Client: The target is a DUF2846 domain-containing protein from Rhodospirillales, possibly just one domain of it. Where does the binder sit?

Consultant: On two stretches of the chain: a short, largely hydrophobic helix with its adjoining loop, and a loop between strands. Every structure and outcome here comes from computation, not measurement.

Client: The target sequence is: MLLLKKTFAAISILLALSACGASKQAKPITGGLPAISPESARIYFYRSQVPFLAAIKPEFLVNGKSVGTAKVNQVLYRDAQPGNYEIKISSDIENPILILLKPGKARYFKAYGTTSVIRSYHAIKEVAEDEALKEIQGQKLLAPDQN

My starting design, a 74-residue minibinder with two helices, is: LLEEFREQVRYVVRIFRLRLRIIYRMYLRRRRAGEKPESEVEREFRRMVRMAYLNLLEMLRSLVRFFAKKAAAQ

Folding the sequences together gives this model.
């Protein structure tokens, strides 16, 4: 009886964590973005919609770690401490972008379609805030997954 | 919708044809230079052609999926 109760409680905790994750539904961007803490910095990631590349889903990398998959119609973001960061995309790891994140500021990065001699793929570039805000309207904003 | 799909197919086919032309010129240049064994130059040429062809198929598959979803949403 006691072992079954402990097992049931552990299963219930896992289900509750899954339910909390499911409650983070993506919402279309219809204007502004969530406020940034004045002590934090933020990085947004989105992609161009290119029909012949839409099925290819590279990953955004910050300091070599994935922060999410570049999917059509999805905008990701991460809050971080101000400081130096390396921004890459998994389809073009030899061309990193080195940035200094400042307090209370957001930076915007776009996966865009490009081509080489033998393949078409996604590269990454920084986009000015006003242009990025126009391009992301109507896309679904995914909050960071925090466990 | 069909017209947009056909335009995208024409574009990716044009990219593929351009790549084959570039790859062939590279092959001829390397063979003429004689810096590597002929078998190695030929093997790399076949590899590059295969990669370009696989990329074409991937792009075509992506187009089919994209426009199928777009049609189903209407």
């Amino acid at each position: 009886m006691l072992l079954l109760k402990k097992t049931f409680a552990a299963i219930s905790i896992l289900l509750a964590l899954s339910a909390c994750g499911a409650s983070k539904q993506a919402k279309p961007i219809t204007g502004g973005l969530p406020a940034i803490s004045p002590e934090s910095a933020r990085i947004y990631f989105y992609r161009s919609q290119v029909p012949f590349l839409a099925a290819i889903k590279p990953e955004f990398l910050v300091n070599g770690k994935s922060v999410g998959t570049a999917k059509v119609n999805q905008v990701l973001y991460r809050d971080a401490q101000p400081g130096n960061y390396e921004i890459k995309i998994s389809s073009d790891i030899e061309n990193p972008i080195l940035i200094l994140l400042k307090p209370g500021k957001a930076r915007y990065f776009k996966a865009y379609g490009t081509t080489s001699v033998i393949r078409s793929y996604h590269a990454i570039k920084e986009v000015a805030e006003d242009e990025a805000l126009k391009e992301i309207q109507g896309q679904k904003l995914l909050a960071p997954d925090q466990n | 919708l069909l017209e947009e799909f056909r335009e995208q197919v024409r574009y990716v086919v044009r990219i593929f044809r351009l790549r084959l032309r570039i790859i062939y010129r590279m092959y001829l240049r390397r063979r003429r230079a004689g810096e590597k064994p002929e078998s190695e130059v030929e093997r790399e040429f076949r590899r590059m052609v295969r990669m370009a062809y696989l990329n074409l198929l991937e792009m075509l598959r992506s187009l089919v999926r994209f426009f199928a979803k777009k049609a189903a949403a209407q």

Binder Q8 rests on target P51, R19 hydrogen-bonds along the target's T115 to S120 stretch, and S62 bonds to the backbone of target P51, A54 and A55. What do Q to V at position 8, R to Y at position 19 and S to A at position 62 do to binding?

Consultant: They weaken predicted binding, and no reliable pose emerges. Several polar contacts are put at risk together, so no single change can be blamed.

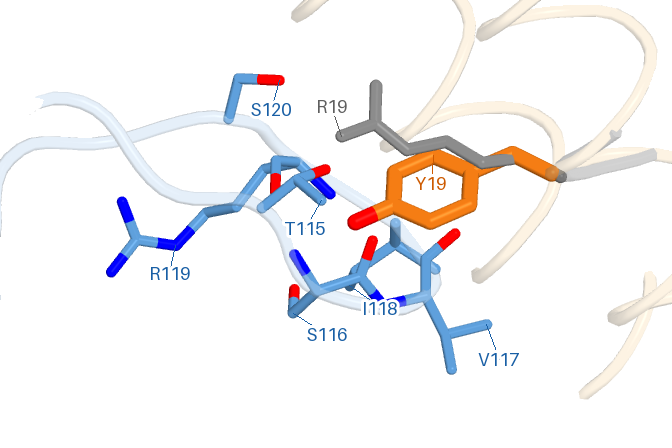
R to Y at position 19, overlaid on the earlier pose by target T115 to S120, with the old side chain gray, the new orange and the target blue. Throughout, dashed lines are the polar contacts of just the one model drawn; the description keeps to bonds found in a majority of the models.

Client: Binder N55 meets target R119 and bonds to the S120 backbone, while L63 covers target P51 and F52. Is a mutant with Q to I at position 8, N to S at position 55 and L to V at position 63 a poorer binder than the start?

Consultant: Yes, it is predicted to be poorer, with uncertain placement. Serine and valine may be too short to reach those partners.

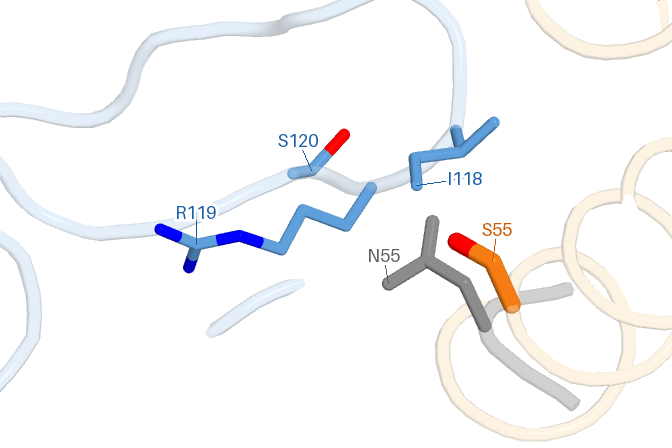
N to S at position 55, near target I118, R119 and S120.

Client: Binder M48 lies against target I118, and E58 against target I56. Do Q to N at position 8, M to G at position 48 and E to D at position 58 cost us anything?

Consultant: Yes, predicted binding drops, and the pose is unresolved. All three shorten side chains, and glycine may also destabilize the second helix.

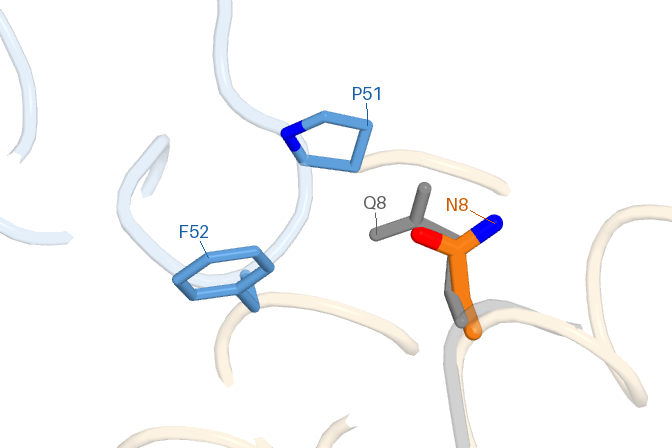
Q to N at position 8, overlaid near target P51 and F52.

Client: Binder F66 touches target Q49, P51 and A54. Would E to L at position 58, L to F at position 63 and F to L at position 66 tighten or loosen the grip?

Consultant: Loosen it, by prediction, leaving no dependable pose. Moving the ring from 66 to 63 keeps the surface hydrophobic but may spoil its fit around target P51.

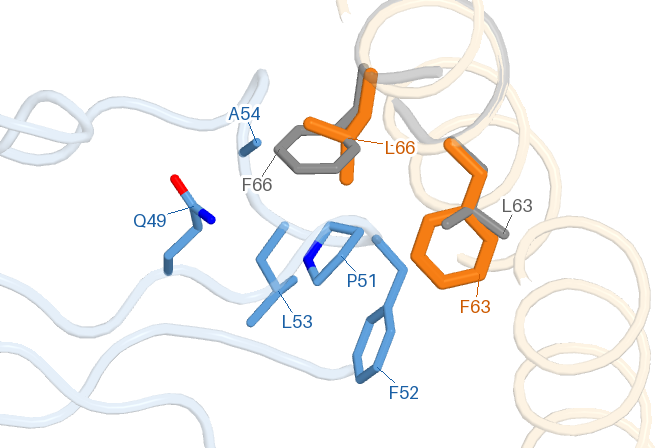
F to L at position 66 and L to F at position 63, overlaid near target P51, F52 and A54.

Client: Binder L2 has no lasting target contact. What about L to E at position 2, E to R at position 58 and F to Y at position 66?

Consultant: Predicted binding holds steady, so the start remains the running best. E2 stays off the interface, and Y66 keeps target P51 and A54 but drops Q49. R58 still meets target I56, suggesting that this contact depends on the side chain's carbon stem more than its charge.

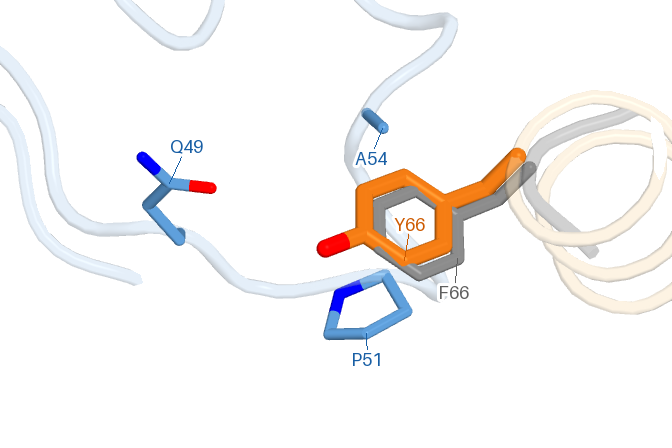
F to Y at position 66, near target Q49, P51 and A54.

Client: Binder I15 grazes target T115, M51 sits on target I118, and R65 brushes target A55. Does a mutant with I to M at position 15, M to L at position 51 and R to E at position 65 bind more poorly?

Consultant: No, it is predicted to bind better and becomes the running best, carrying all three forward. M15 reaches target F52, L51 keeps I118, and E65 still only skims A55. Binder S62 also gains target L53 and A55. Flexible methionine may cover the F52 ring better, though its contribution isn't isolated.

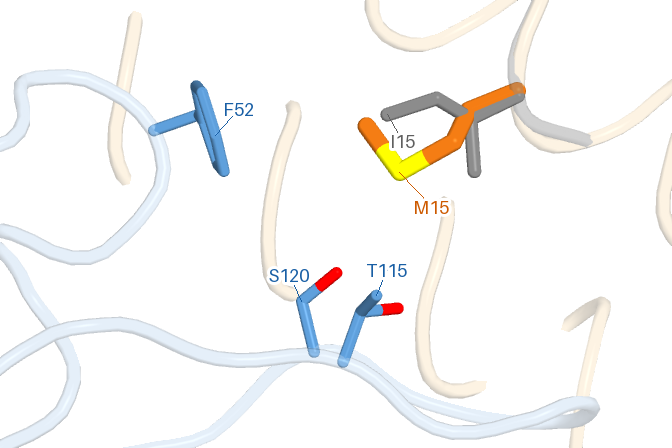
I to M at position 15, with the old binder overlaid on the new pose near target F52, T115 and S120.

Client: Binder Y11 also leans on target F52. Is there a cost to Y to L at position 11, L to Y at position 51 and E to W at position 58?

Consultant: Yes, a large predicted loss, with no trustworthy pose. Target F52 loses an aromatic partner, and the new rings may crowd target I118 and I56.

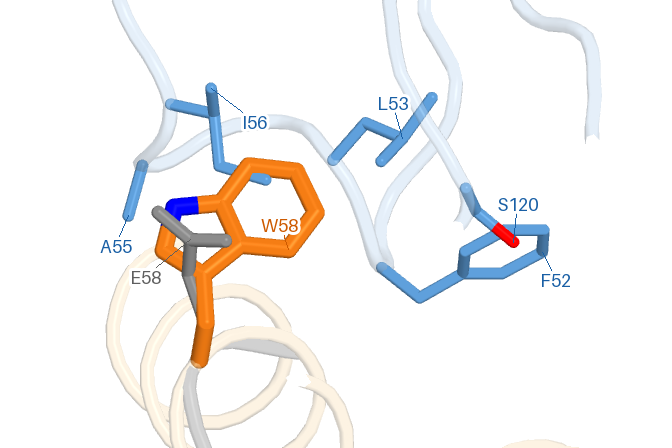
E to W at position 58, overlaid near target A55, I56 and S120.

Client: Besides its hydrogen bonds, binder R19 presses against target V117, I118 and R119. Would R to K at position 19, L to F at position 51 and L to F at position 63 tighten or loosen the grip?

Consultant: Loosen it greatly in the model, which cannot place the binder with confidence. Lysine keeps arginine's charge but not its bonding geometry, and either phenylalanine may be too bulky.

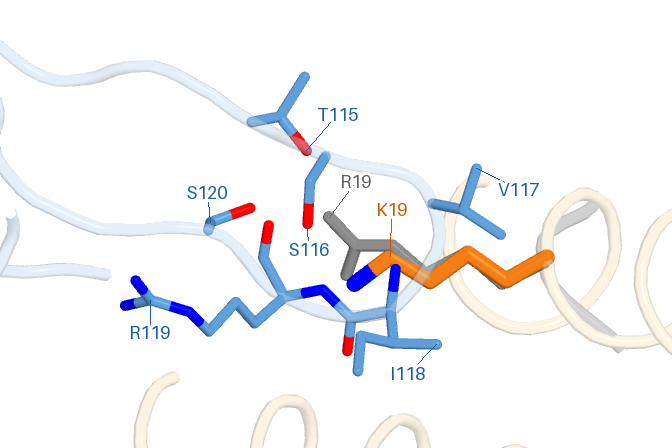
R to K at position 19, overlaid near target T115 to S120.

Client: Binder M15 and L63 share target F52, and E65 is by target A55. What do M to F at position 15, L to F at position 63 and E to R at position 65 do?

Consultant: They sharply weaken predicted binding, and the pose is uncertain. R65 was tolerated in the start, so I suspect the rigid rings crowding target F52.

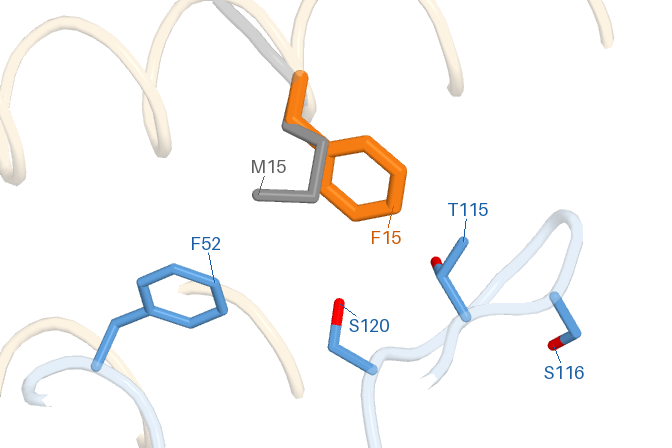
M to F at position 15, overlaid near target F52, T115 and S120.

Client: Binder S62 now bonds to the target backbone from P51 to A55. Is a mutant with R to H at position 19, L to F at position 51 and S to D at position 62 poorer than the running best?

Consultant: Yes, far poorer by prediction, without a credible pose. Among other possibilities, aspartate may bury a charge against backbone carbonyls.

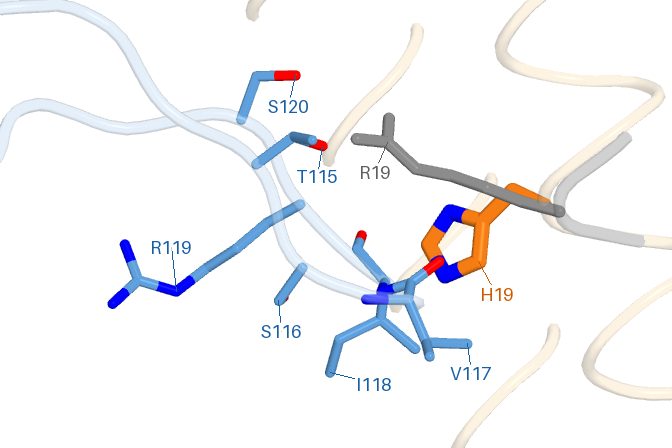
R to H at position 19, overlaid near target T115 to S120.

Client: Binder R19, E58 and E65 face target V117, I56 and A55, respectively. Do R to Y at position 19, E to R at position 58 and E to T at position 65 cost anything?

Consultant: Yes, predicted binding falls, and placement is unclear. R58 appeared harmless earlier, which points toward a poorly fitting Y19 or toward T65, a weak helix former.

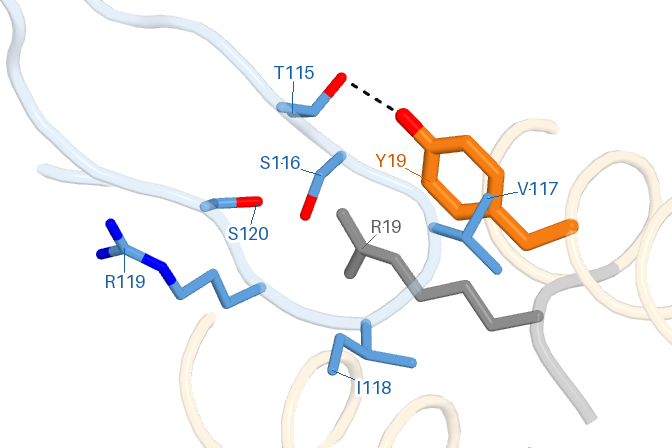
R to Y at position 19, near target T115 to S120.

Client: Binder F67 just brushes target P51, which Q8 also touches. Would Q to E at position 8, S to Y at position 62 and F to Y at position 67 tighten or loosen the grip?

Consultant: The prediction is much looser, with no settled pose. Position 62 lies so near the target backbone that tyrosine probably cannot fit.

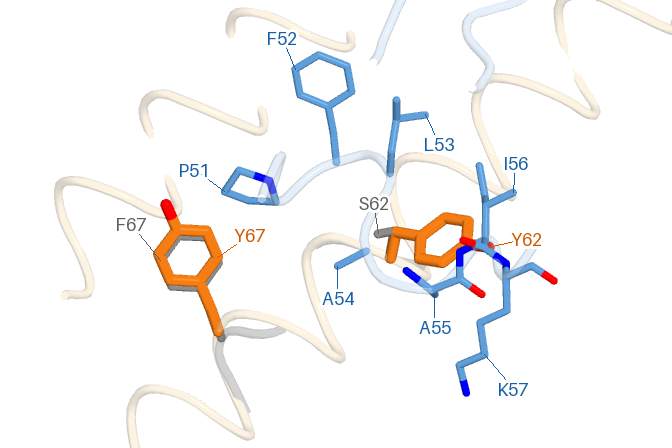
S to Y at position 62 and F to Y at position 67, overlaid near target P51 to K57.

Client: Returning to the positions facing target V117, I56 and A55, what do R to F at position 19, E to L at position 58 and E to P at position 65 do?

Consultant: They greatly weaken predicted binding, leaving the pose undetermined. Proline is a natural suspect, since it interrupts helical hydrogen bonding near the binder's contacts with target P51.

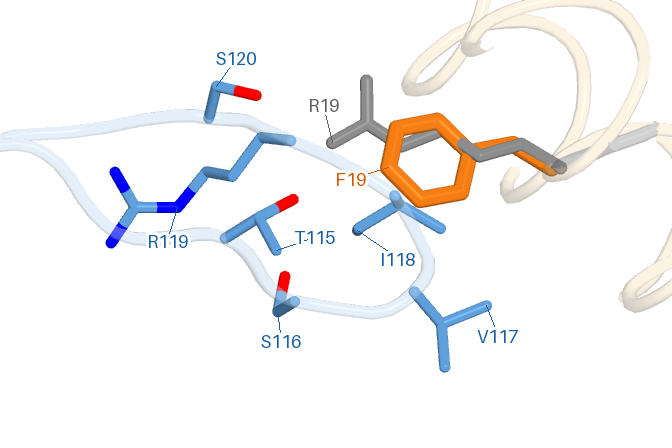
R to F at position 19, overlaid near target T115 to S120.

Client: Binder M48 touches target I118, L56 has no regular contact, and L63 covers target P51 and F52. Do M to N at position 48, L to Y at position 56 and L to M at position 63 make a poorer binder?

Consultant: Yes, poorer in the prediction. N48 and M63 keep their partners, and Y56 makes no lasting contact. Binder M59 gains target S120, but M15 loses target F52. That loss, or polar asparagine against hydrophobic I118, might explain it.

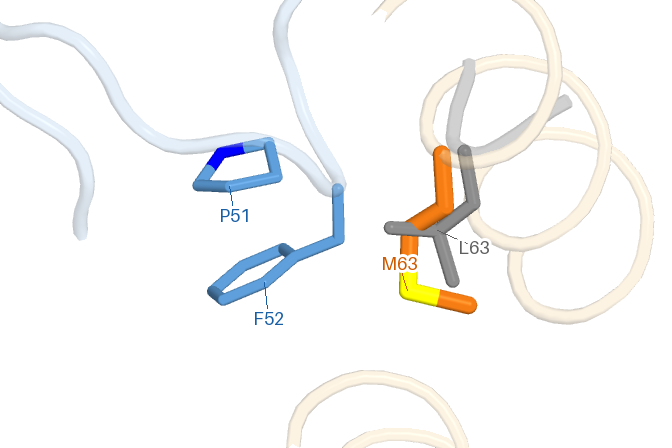
L to M at position 63, near target P51 and F52.

Client: Binder Q8, E58 and E65 adjoin target P51, I56 and A55. Do Q to M at position 8, E to Y at position 58 and E to I at position 65 cost us binding?

Consultant: Yes, a great deal is predicted to be lost, and no pose is convincing. A ring at 58 may again be too broad, but the cause is unresolved.

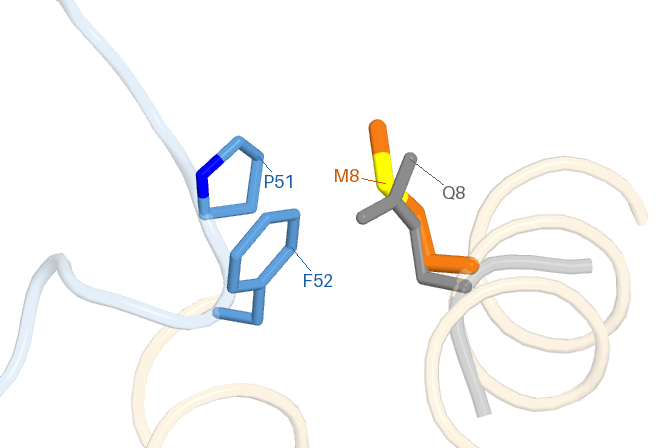
Q to M at position 8, overlaid near target P51 and F52.

Client: Binder E58 meets target I56, F66 meets P51 and A54, and F67 grazes P51. Would E to M at position 58, F to Y at position 66 and F to Y at position 67 tighten or loosen the grip?

Consultant: Tighten it, by prediction, and this mutant becomes the running best. M58 and Y66 keep those partners and Y67 settles onto target P51, although binder S62 loses its bond to the P51 backbone. Methionine plausibly suits hydrophobic I56, and aromatic rings stack well on proline, but the credit can't be divided.

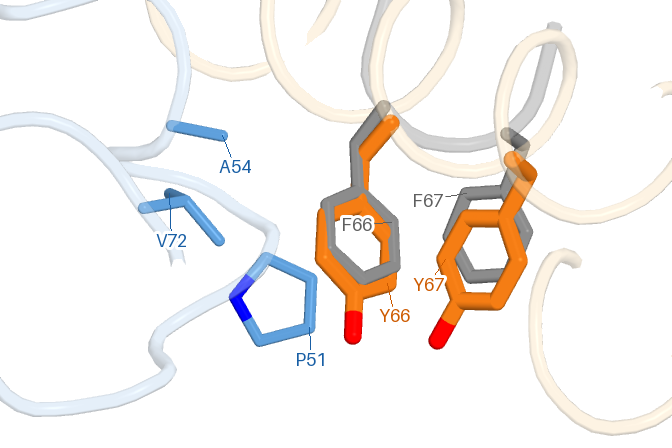
F to Y at positions 66 and 67, near target P51, A54 and V72.

Client: Binder Y11 and L63 flank target F52, and R19 still bonds to target T115 and S120. What do Y to D at position 11, R to D at position 19 and L to H at position 63 do?

Consultant: Predicted binding is far weaker, with no reliable placement. Polar groups around target F52 probably undermine its burial.

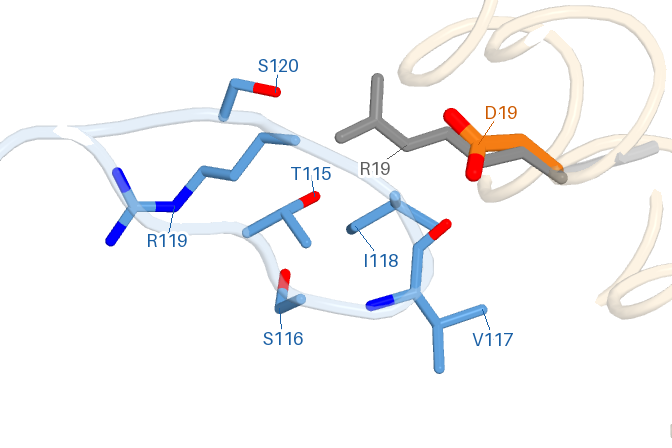
R to D at position 19, overlaid near target T115 to S120.

Client: Binder M26 skims target V117 near R19, and S62 sits against target F52 to A55. Is a mutant with R to N at position 19, M to R at position 26 and S to G at position 62 a poorer binder?

Consultant: No, it is predicted to be far better, and takes over as the running best. N19 keeps only target V117, R26 has no lasting contact, and G62 lightly touches target P51, A54 and A55. Meanwhile binder N55 gains a hydrogen bond to target S120, M58 reaches A55, and Y66 reaches V72. Smaller residues at 19 and 62 may let the helices seat differently, though neither change is isolated. The hydrogen bonds of R19 and S62 are evidently dispensable here.

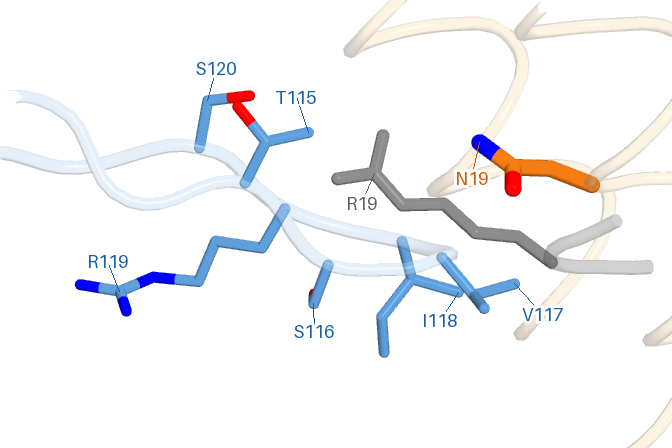
R to N at position 19, near target T115 to S120.

Client: Which design is best overall?

Consultant: That one, with a confidently modelled interface and far better predicted binding than the start. Its sequence is: LLEEFREQVRYVVRMFRLNLRIIYRRYLRRRRAGEKPESEVEREFRRMVRLAYLNLLMMLRGLVEYYAKKAAAQ

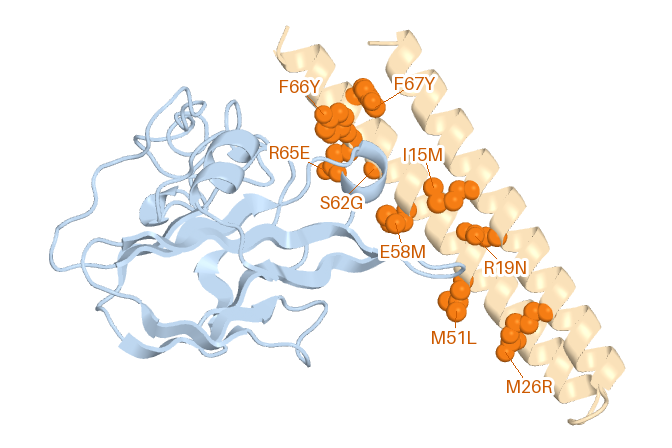
The final complex, with the target pale blue, the binder pale orange and side chains that differ from the start as orange spheres.

Client: So what does this target want from a binder?

Consultant: The predictions favor hydrophobic cover for target F52, from binder Y11, V12, M15, M59 and L63, and for target P51, from L63, Y66 and Y67 alongside Q8. Target V117 takes binder N19, I22 and I23, while I118 takes M48 and L51. Flexible M58 covers target A55 and I56. For polar contacts, they favor binder N55 bonding to target S120 and E65 forming a salt bridge with target K57, with tiny glycine at 62 leaving room for the target backbone.

They disfavor aromatic rings at binder positions 15, 19, 51, 58, 62 and 63, polar replacements around target F52, and proline in the second helix. Every mutant altering Q8 or L63 also fares worse in the predictions. Because changes always come in groups, these preferences remain inferences.